Editing a nanobody against a Calidithermus adhesin domain-containing protein

The target is an adhesin domain-containing protein from Calidithermus, possibly just one domain of it. The site lies mostly on beta strands, with a few helix and loop residues, and mixes nonpolar, polar and charged side chains.

Target sequence: MSDRNLEVRLDPNLREPSLVGEAELRAKGTDYYLEARYKGPKGWRGGEWHLHERPVIVTLPGGMGLQVELTAGTLVASDLPYLRAEVKAGNLLAHNLGGIDAEVKAGNLEAELRLTGGQHRVQVKAGNATLRLLPGSDYEITGDVVMGHLESSGKHRMDKTRGMPGKRESFHLLEGQGKAKLELQVKMGSLNLLT

Starting nanobody: QVQLVESGGGLVQAGGSLRLSCAASGRTLSRYIIGWFRQAPGKEREFVAAIDWEDGSTYYADSVKGRFTISRDNAKNTVYLQMNSLKPEDTAVYYCAARIGFMLSDNESLYIYWGQGTQVTVSS

Each chain is numbered sequentially, without an antibody scheme, and every edit is to the binder, whose variable loops are CDR1, CDR2 and CDR3. All structures and outcomes here come from computation, not from an assay.

The first candidate carries I100Q and E108L in CDR3, and its modelled interaction is weaker than that of the start, which remains the running best. Position 100 becomes polar and position 108 nonpolar. Neither design has a reliable placement on the target, so there are no contacts to compare.

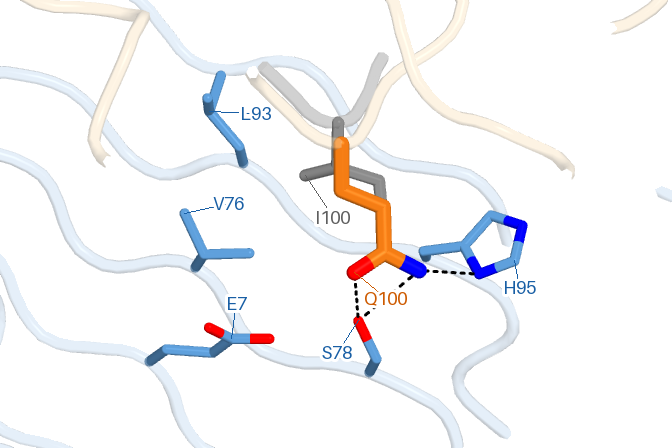
I100Q near target Val76, Leu93 and His95, with the old side chain gray, the new one orange and target residues blue. These views use one predicted model apiece and draw its polar contacts as dashes; some don't hold up in repeat predictions, and the text doesn't count them.

With I100R and Y113H, the modelled interaction also weakens. CDR3 gains a positive charge and trades a tyrosine for a smaller ring, but its placement stays uncertain.

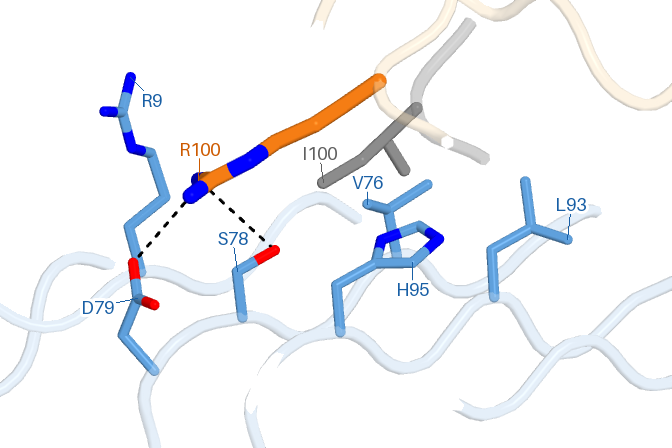
I100R near target Val76, Asp79 and His95.

Pairing R31V with S109D gives a weaker modelled interaction. Both edits make the binder more negative, though without a dependable structure the cause is unknown.

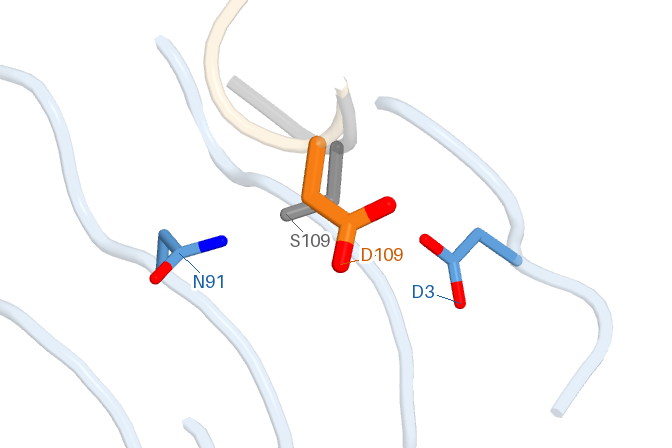
S109D near target Asp3 and Asn91.

Next come R27H and F102Y, which weaken the modelled interaction. CDR1 loses an arginine and a CDR3 ring gains a hydroxyl, again with no trustworthy contacts to interpret.

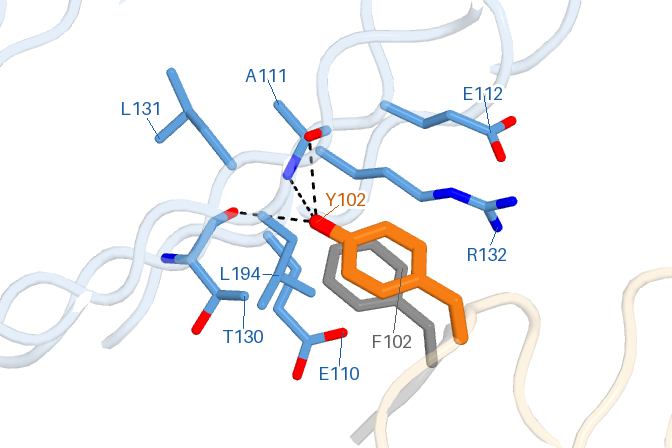
F102Y near target Glu110, Arg132 and Leu194.

Combining I100R and L110K leaves the modelled interaction weaker. Two nonpolar CDR3 side chains become positive, and the pose remains unresolved.

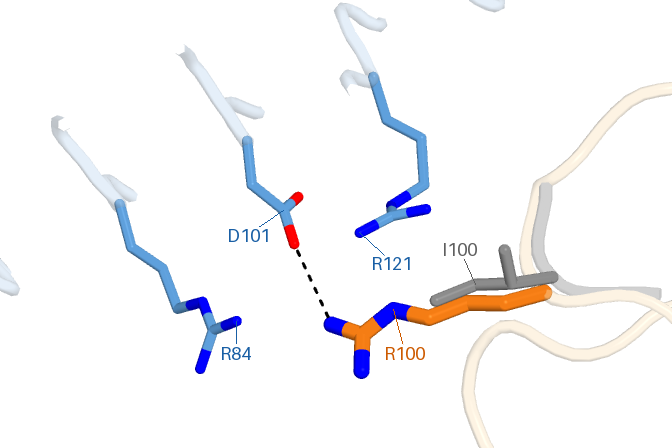
I100R near target Arg84, Asp101 and Arg121, with the old binder overlaid on the new pose.

R27P, in CDR1, strengthens the modelled interaction, and this candidate becomes the running best. The binder now has a well-defined placement, yet its Pro27 makes no consistent contact with the target. Proline restricts the backbone, so it may help indirectly by shaping the loop.

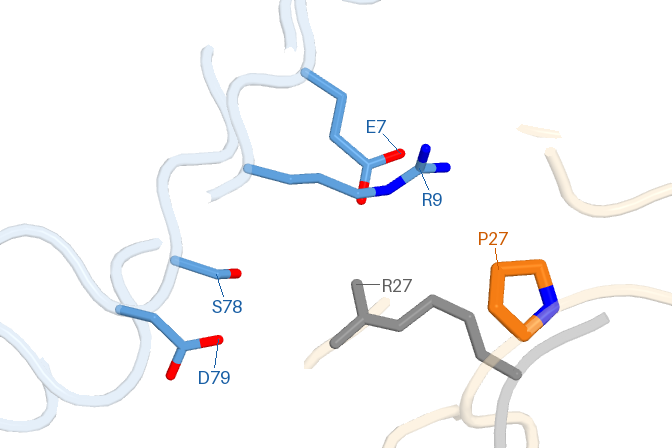
R27P near target Glu7, Arg9 and Asp79.

Adding R99K and I100L makes the modelled interaction stronger, and both are kept. Binder Lys99 preserves arginine's salt bridge to target Glu110 and also rests against target Leu93. Binder Leu100 retains isoleucine's contacts with target Val76 and His95, but not Leu93. The backbones of binder Phe102 and Met103 gain hydrogen bonds to target Glu110, and binder Trp114 meets target His52. CDR3 seems to seat better, though this comparison cannot divide the credit.

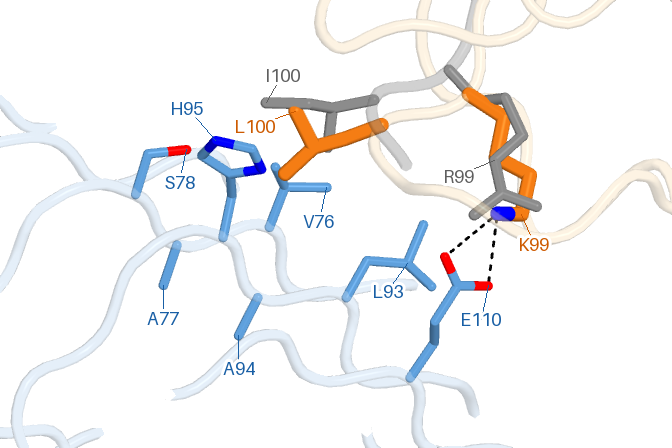
R99K and I100L near target Val76, Leu93, His95 and Glu110.

With L110P, the modelled interaction becomes much weaker. Binder Leu110 lies against target Asn91 and Leu93, whereas the proline candidate has no reliable placement. Proline probably sacrifices that packing and may also distort CDR3.

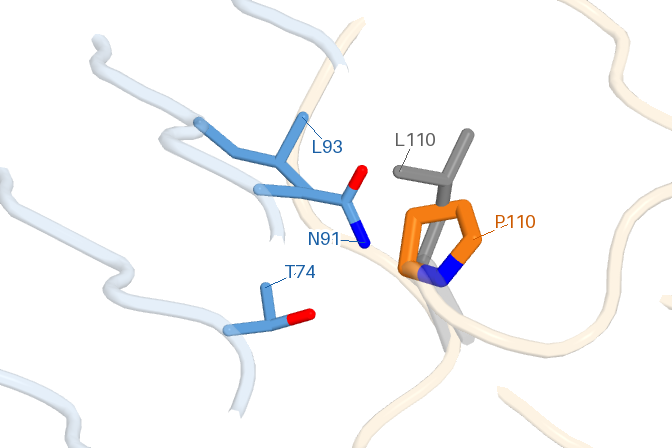
L110P overlaid on the earlier pose, near target Thr74, Asn91 and Leu93.

S109Y and L110N together weaken the modelled interaction greatly. In the running best, binder Ser109 makes a hydrogen bond to target Asn91 and a backbone hydrogen bond to target Thr74. A bulky ring here, a polar replacement for the neighbouring leucine, or both could explain why the pose becomes uncertain.

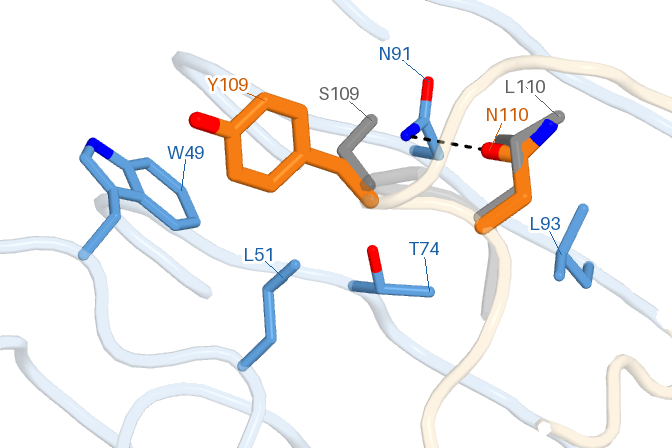
S109Y and L110N near target Thr74, Asn91 and Leu93.

The candidate with G101V and F102R has a far weaker modelled interaction and no settled pose. Binder Gly101 only grazes target Glu110, but binder Phe102 spreads across target Glu110, Ala111, Glu112, Thr130, Arg132 and Leu194. Even charged side chains offer carbon stretches for a ring to lie on. Arginine may fit these poorly, or valine may crowd the loop.

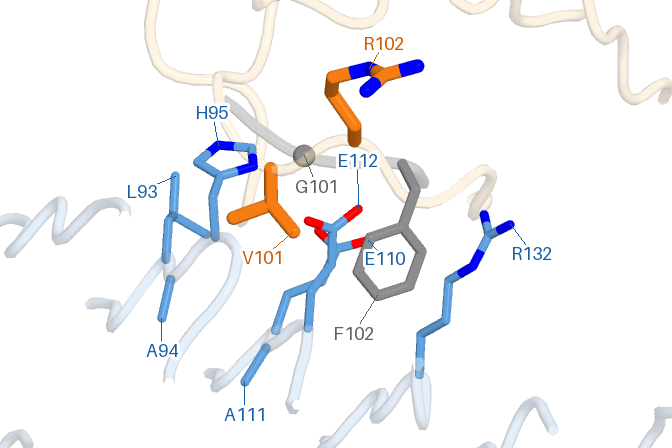
G101V and F102R near target Glu110, Glu112 and Arg132.

D52N in CDR2 and I112V in CDR3 yield a stronger modelled interaction and join the running best. Binder position 52 has no persistent target contact before or after, and binder Val112 touches the same target residues as isoleucine: Asn5, Pro55, Thr74 and Val76. Elsewhere, binder Glu54 gains a salt bridge to target Arg132, while binder Arg45 loses its hydrogen bond to target His52 and binder Tyr113 its packing against target Glu7. The bridge may outweigh those losses, but neither edit is tested alone.

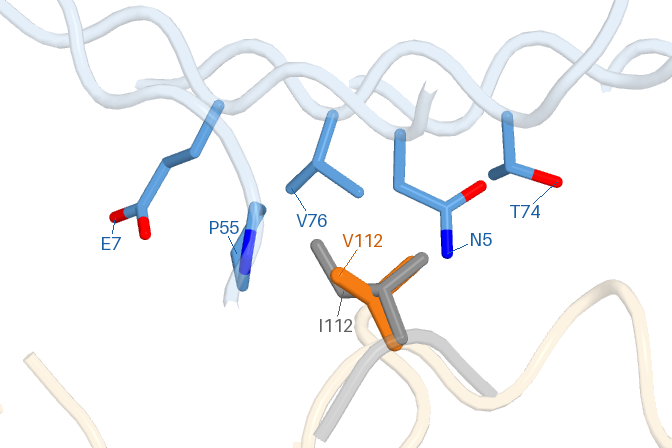
I112V near target Asn5, Pro55, Thr74 and Val76.

Under R31A and L110G, the modelled interaction weakens sharply and the placement becomes unreliable. Binder Arg31 forms a salt bridge with target Asp79 and both hydrogen-bonds to and leans on target His95. Alanine cannot supply those polar bonds, and glycine strips away the leucine side chain at 110, so either loss could matter.

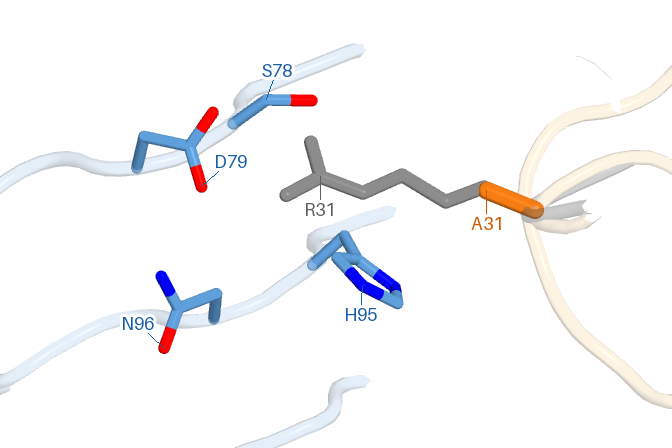
R31A overlaid on the earlier pose, near target Asp79 and His95.

F102Y with L110V makes the modelled interaction much weaker. Binder Tyr102 keeps the backbone hydrogen bond to target Glu110, but its packing shrinks to target Arg132 and Leu194. Binder Val110 reaches target Asn91 but no longer Leu93. Binder Glu54 also loses its salt bridge, and binder Arg45 its contact with target Leu51. Together, two conservative edits appear to loosen a close fit.

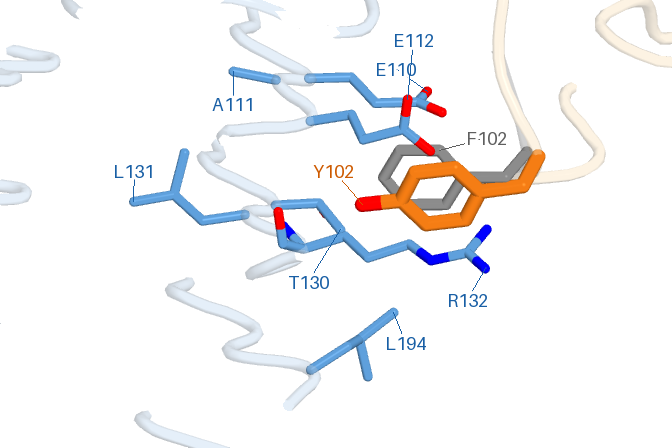
F102Y near target Glu110, Thr130, Arg132 and Leu194.

For P27S and G101R, the result is a far weaker modelled interaction with no dependable pose. Binder Pro27 and Gly101 only brush target Arg9 and Glu110, respectively, so lost contacts explain little. Altered loop shape or crowding by arginine is plausible.

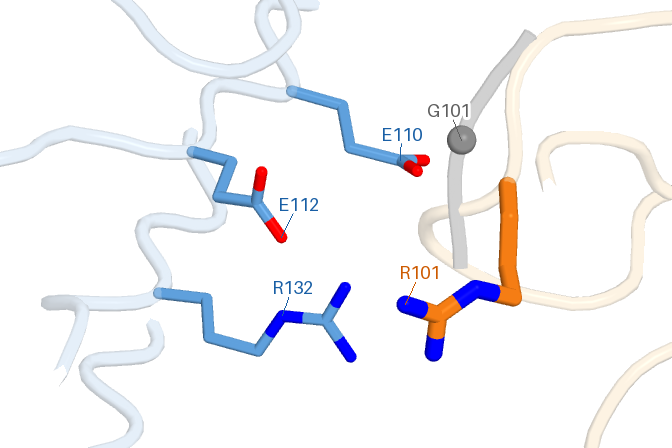
G101R overlaid on the earlier pose, near target Glu110, Glu112 and Arg132.

L100I restores the starting residue, and the modelled interaction gets weaker. Binder Leu100 by now touches target Val76, Leu93, Ala94 and His95. Isoleucine misses Ala94, although binder Gln1 gains a hydrogen bond to target Arg9. Because leucine and isoleucine are isomers, the preference probably reflects where the side chain branches.

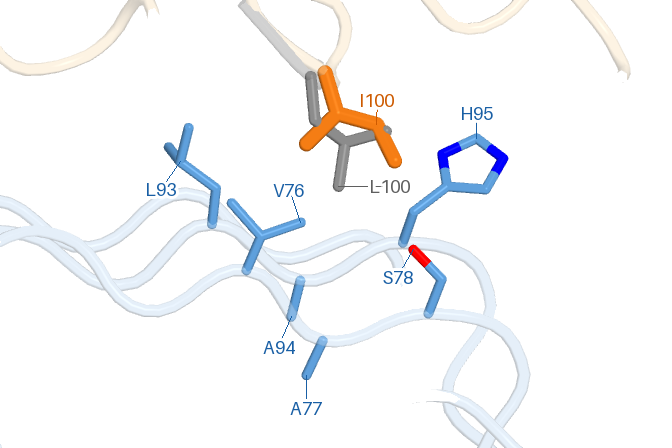
L100I near target Val76, Leu93, Ala94 and His95.

With P27T and E108R, the modelled interaction gets stronger, and both are carried forward. Binder Thr27 gives up proline's faint touch on target Arg9, binder position 108 has no stable contact either way, and binder Arg31 loses its hydrogen bond to target His95. These contacts do not explain the gain, but proline is evidently dispensable at 27 in this setting.

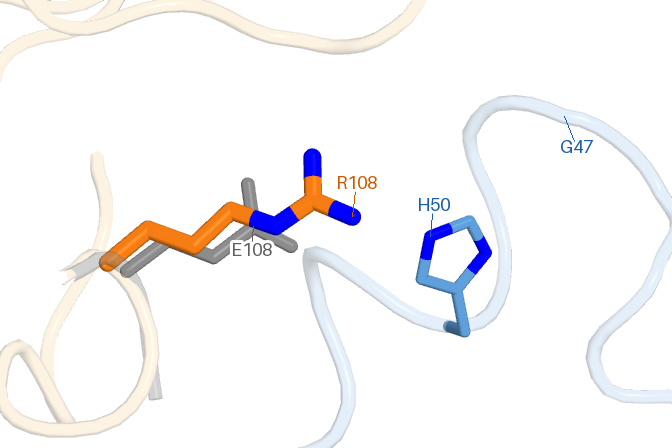
E108R near target Gly47 and His50.

Introducing R31P and F102Y weakens the modelled interaction greatly, leaving no reliable placement. Proline cannot reproduce binder Arg31's salt bridge to target Asp79, and tyrosine adds a hydroxyl to the broadly packed ring of binder Phe102. Their effects cannot be separated here.

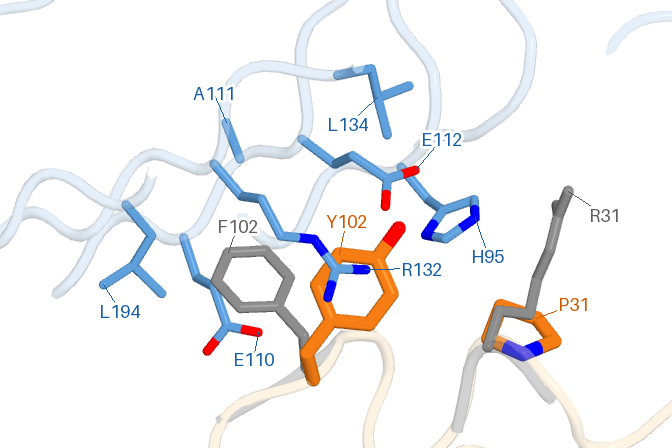
R31P and F102Y overlaid on the earlier pose, near target His95, Glu110 and Arg132.

L110I alone gives a weaker modelled interaction. Like valine, isoleucine keeps the contact with target Asn91 and loses target Leu93, while binder Leu100 also slips off target Ala94. Both replacements branch next to the backbone, which suggests that leucine's more distant branch reaches this surface better.

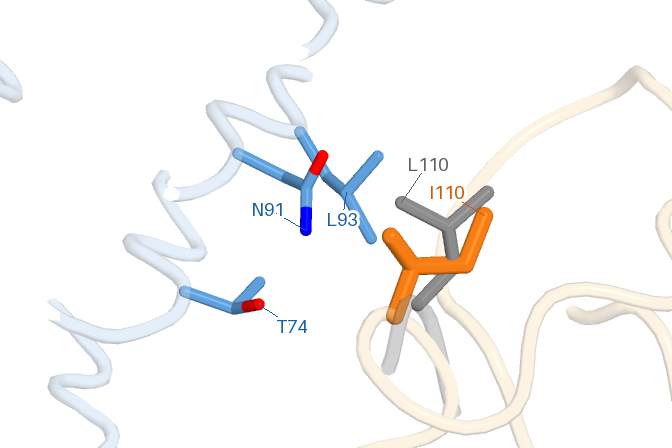
L110I near target Thr74, Asn91 and Leu93.

The best design overall carries R27T, D52N, R99K, I100L, E108R and I112V. Its modelled interaction is far stronger than the start's, and its interface is predicted with confidence.

Final nanobody: QVQLVESGGGLVQAGGSLRLSCAASGTTLSRYIIGWFRQAPGKEREFVAAINWEDGSTYYADSVKGRFTISRDNAKNTVYLQMNSLKPEDTAVYYCAAKLGFMLSDNRSLYVYWGQGTQVTVSS

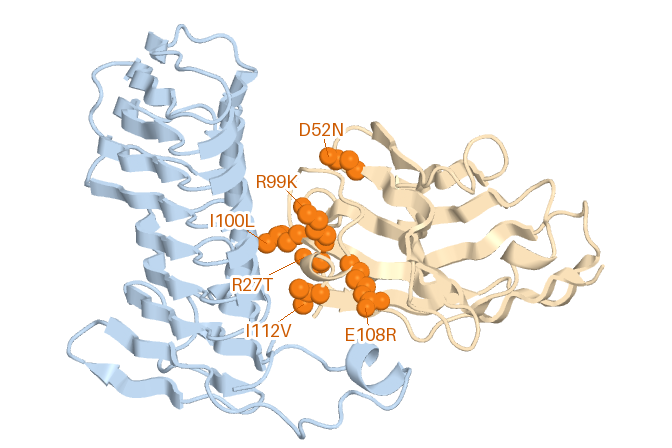
The final complex, with the target pale blue, the binder pale orange and side chains that differ from the start as orange spheres.

The predictions favor a binder whose CDR3 lays well-fitted nonpolar side chains across the target's strands. The clearest preferences, each isolated by a single edit, are for binder Leu100 against target Val76, Leu93, Ala94 and His95, and binder Leu110 against target Asn91 and Leu93. Paired edits also support phenylalanine at binder position 102 and are compatible with valine at 112.

Around that core, the favored design matches the target's charges: binder Arg31 pairs with target Asp79, binder Lys99 with target Glu110, and binder Glu54 with target Arg132. Binder Ser109 and Tyr113 add hydrogen bonds, as does the backbone at 102 and 103, while framework residues Arg45, Tyr95 and Gly115 meet target Leu51 and His52. At binder position 27, proline is preferred to the starting arginine, and threonine serves alongside Arg108.

The predictions argue against isoleucine at binder position 100 and against replacing binder Leu110, even conservatively. With less certainty, since those edits come in pairs, they also discourage removing binder Arg31, enlarging binder Gly101 or Ser109, and putting tyrosine or arginine at 102.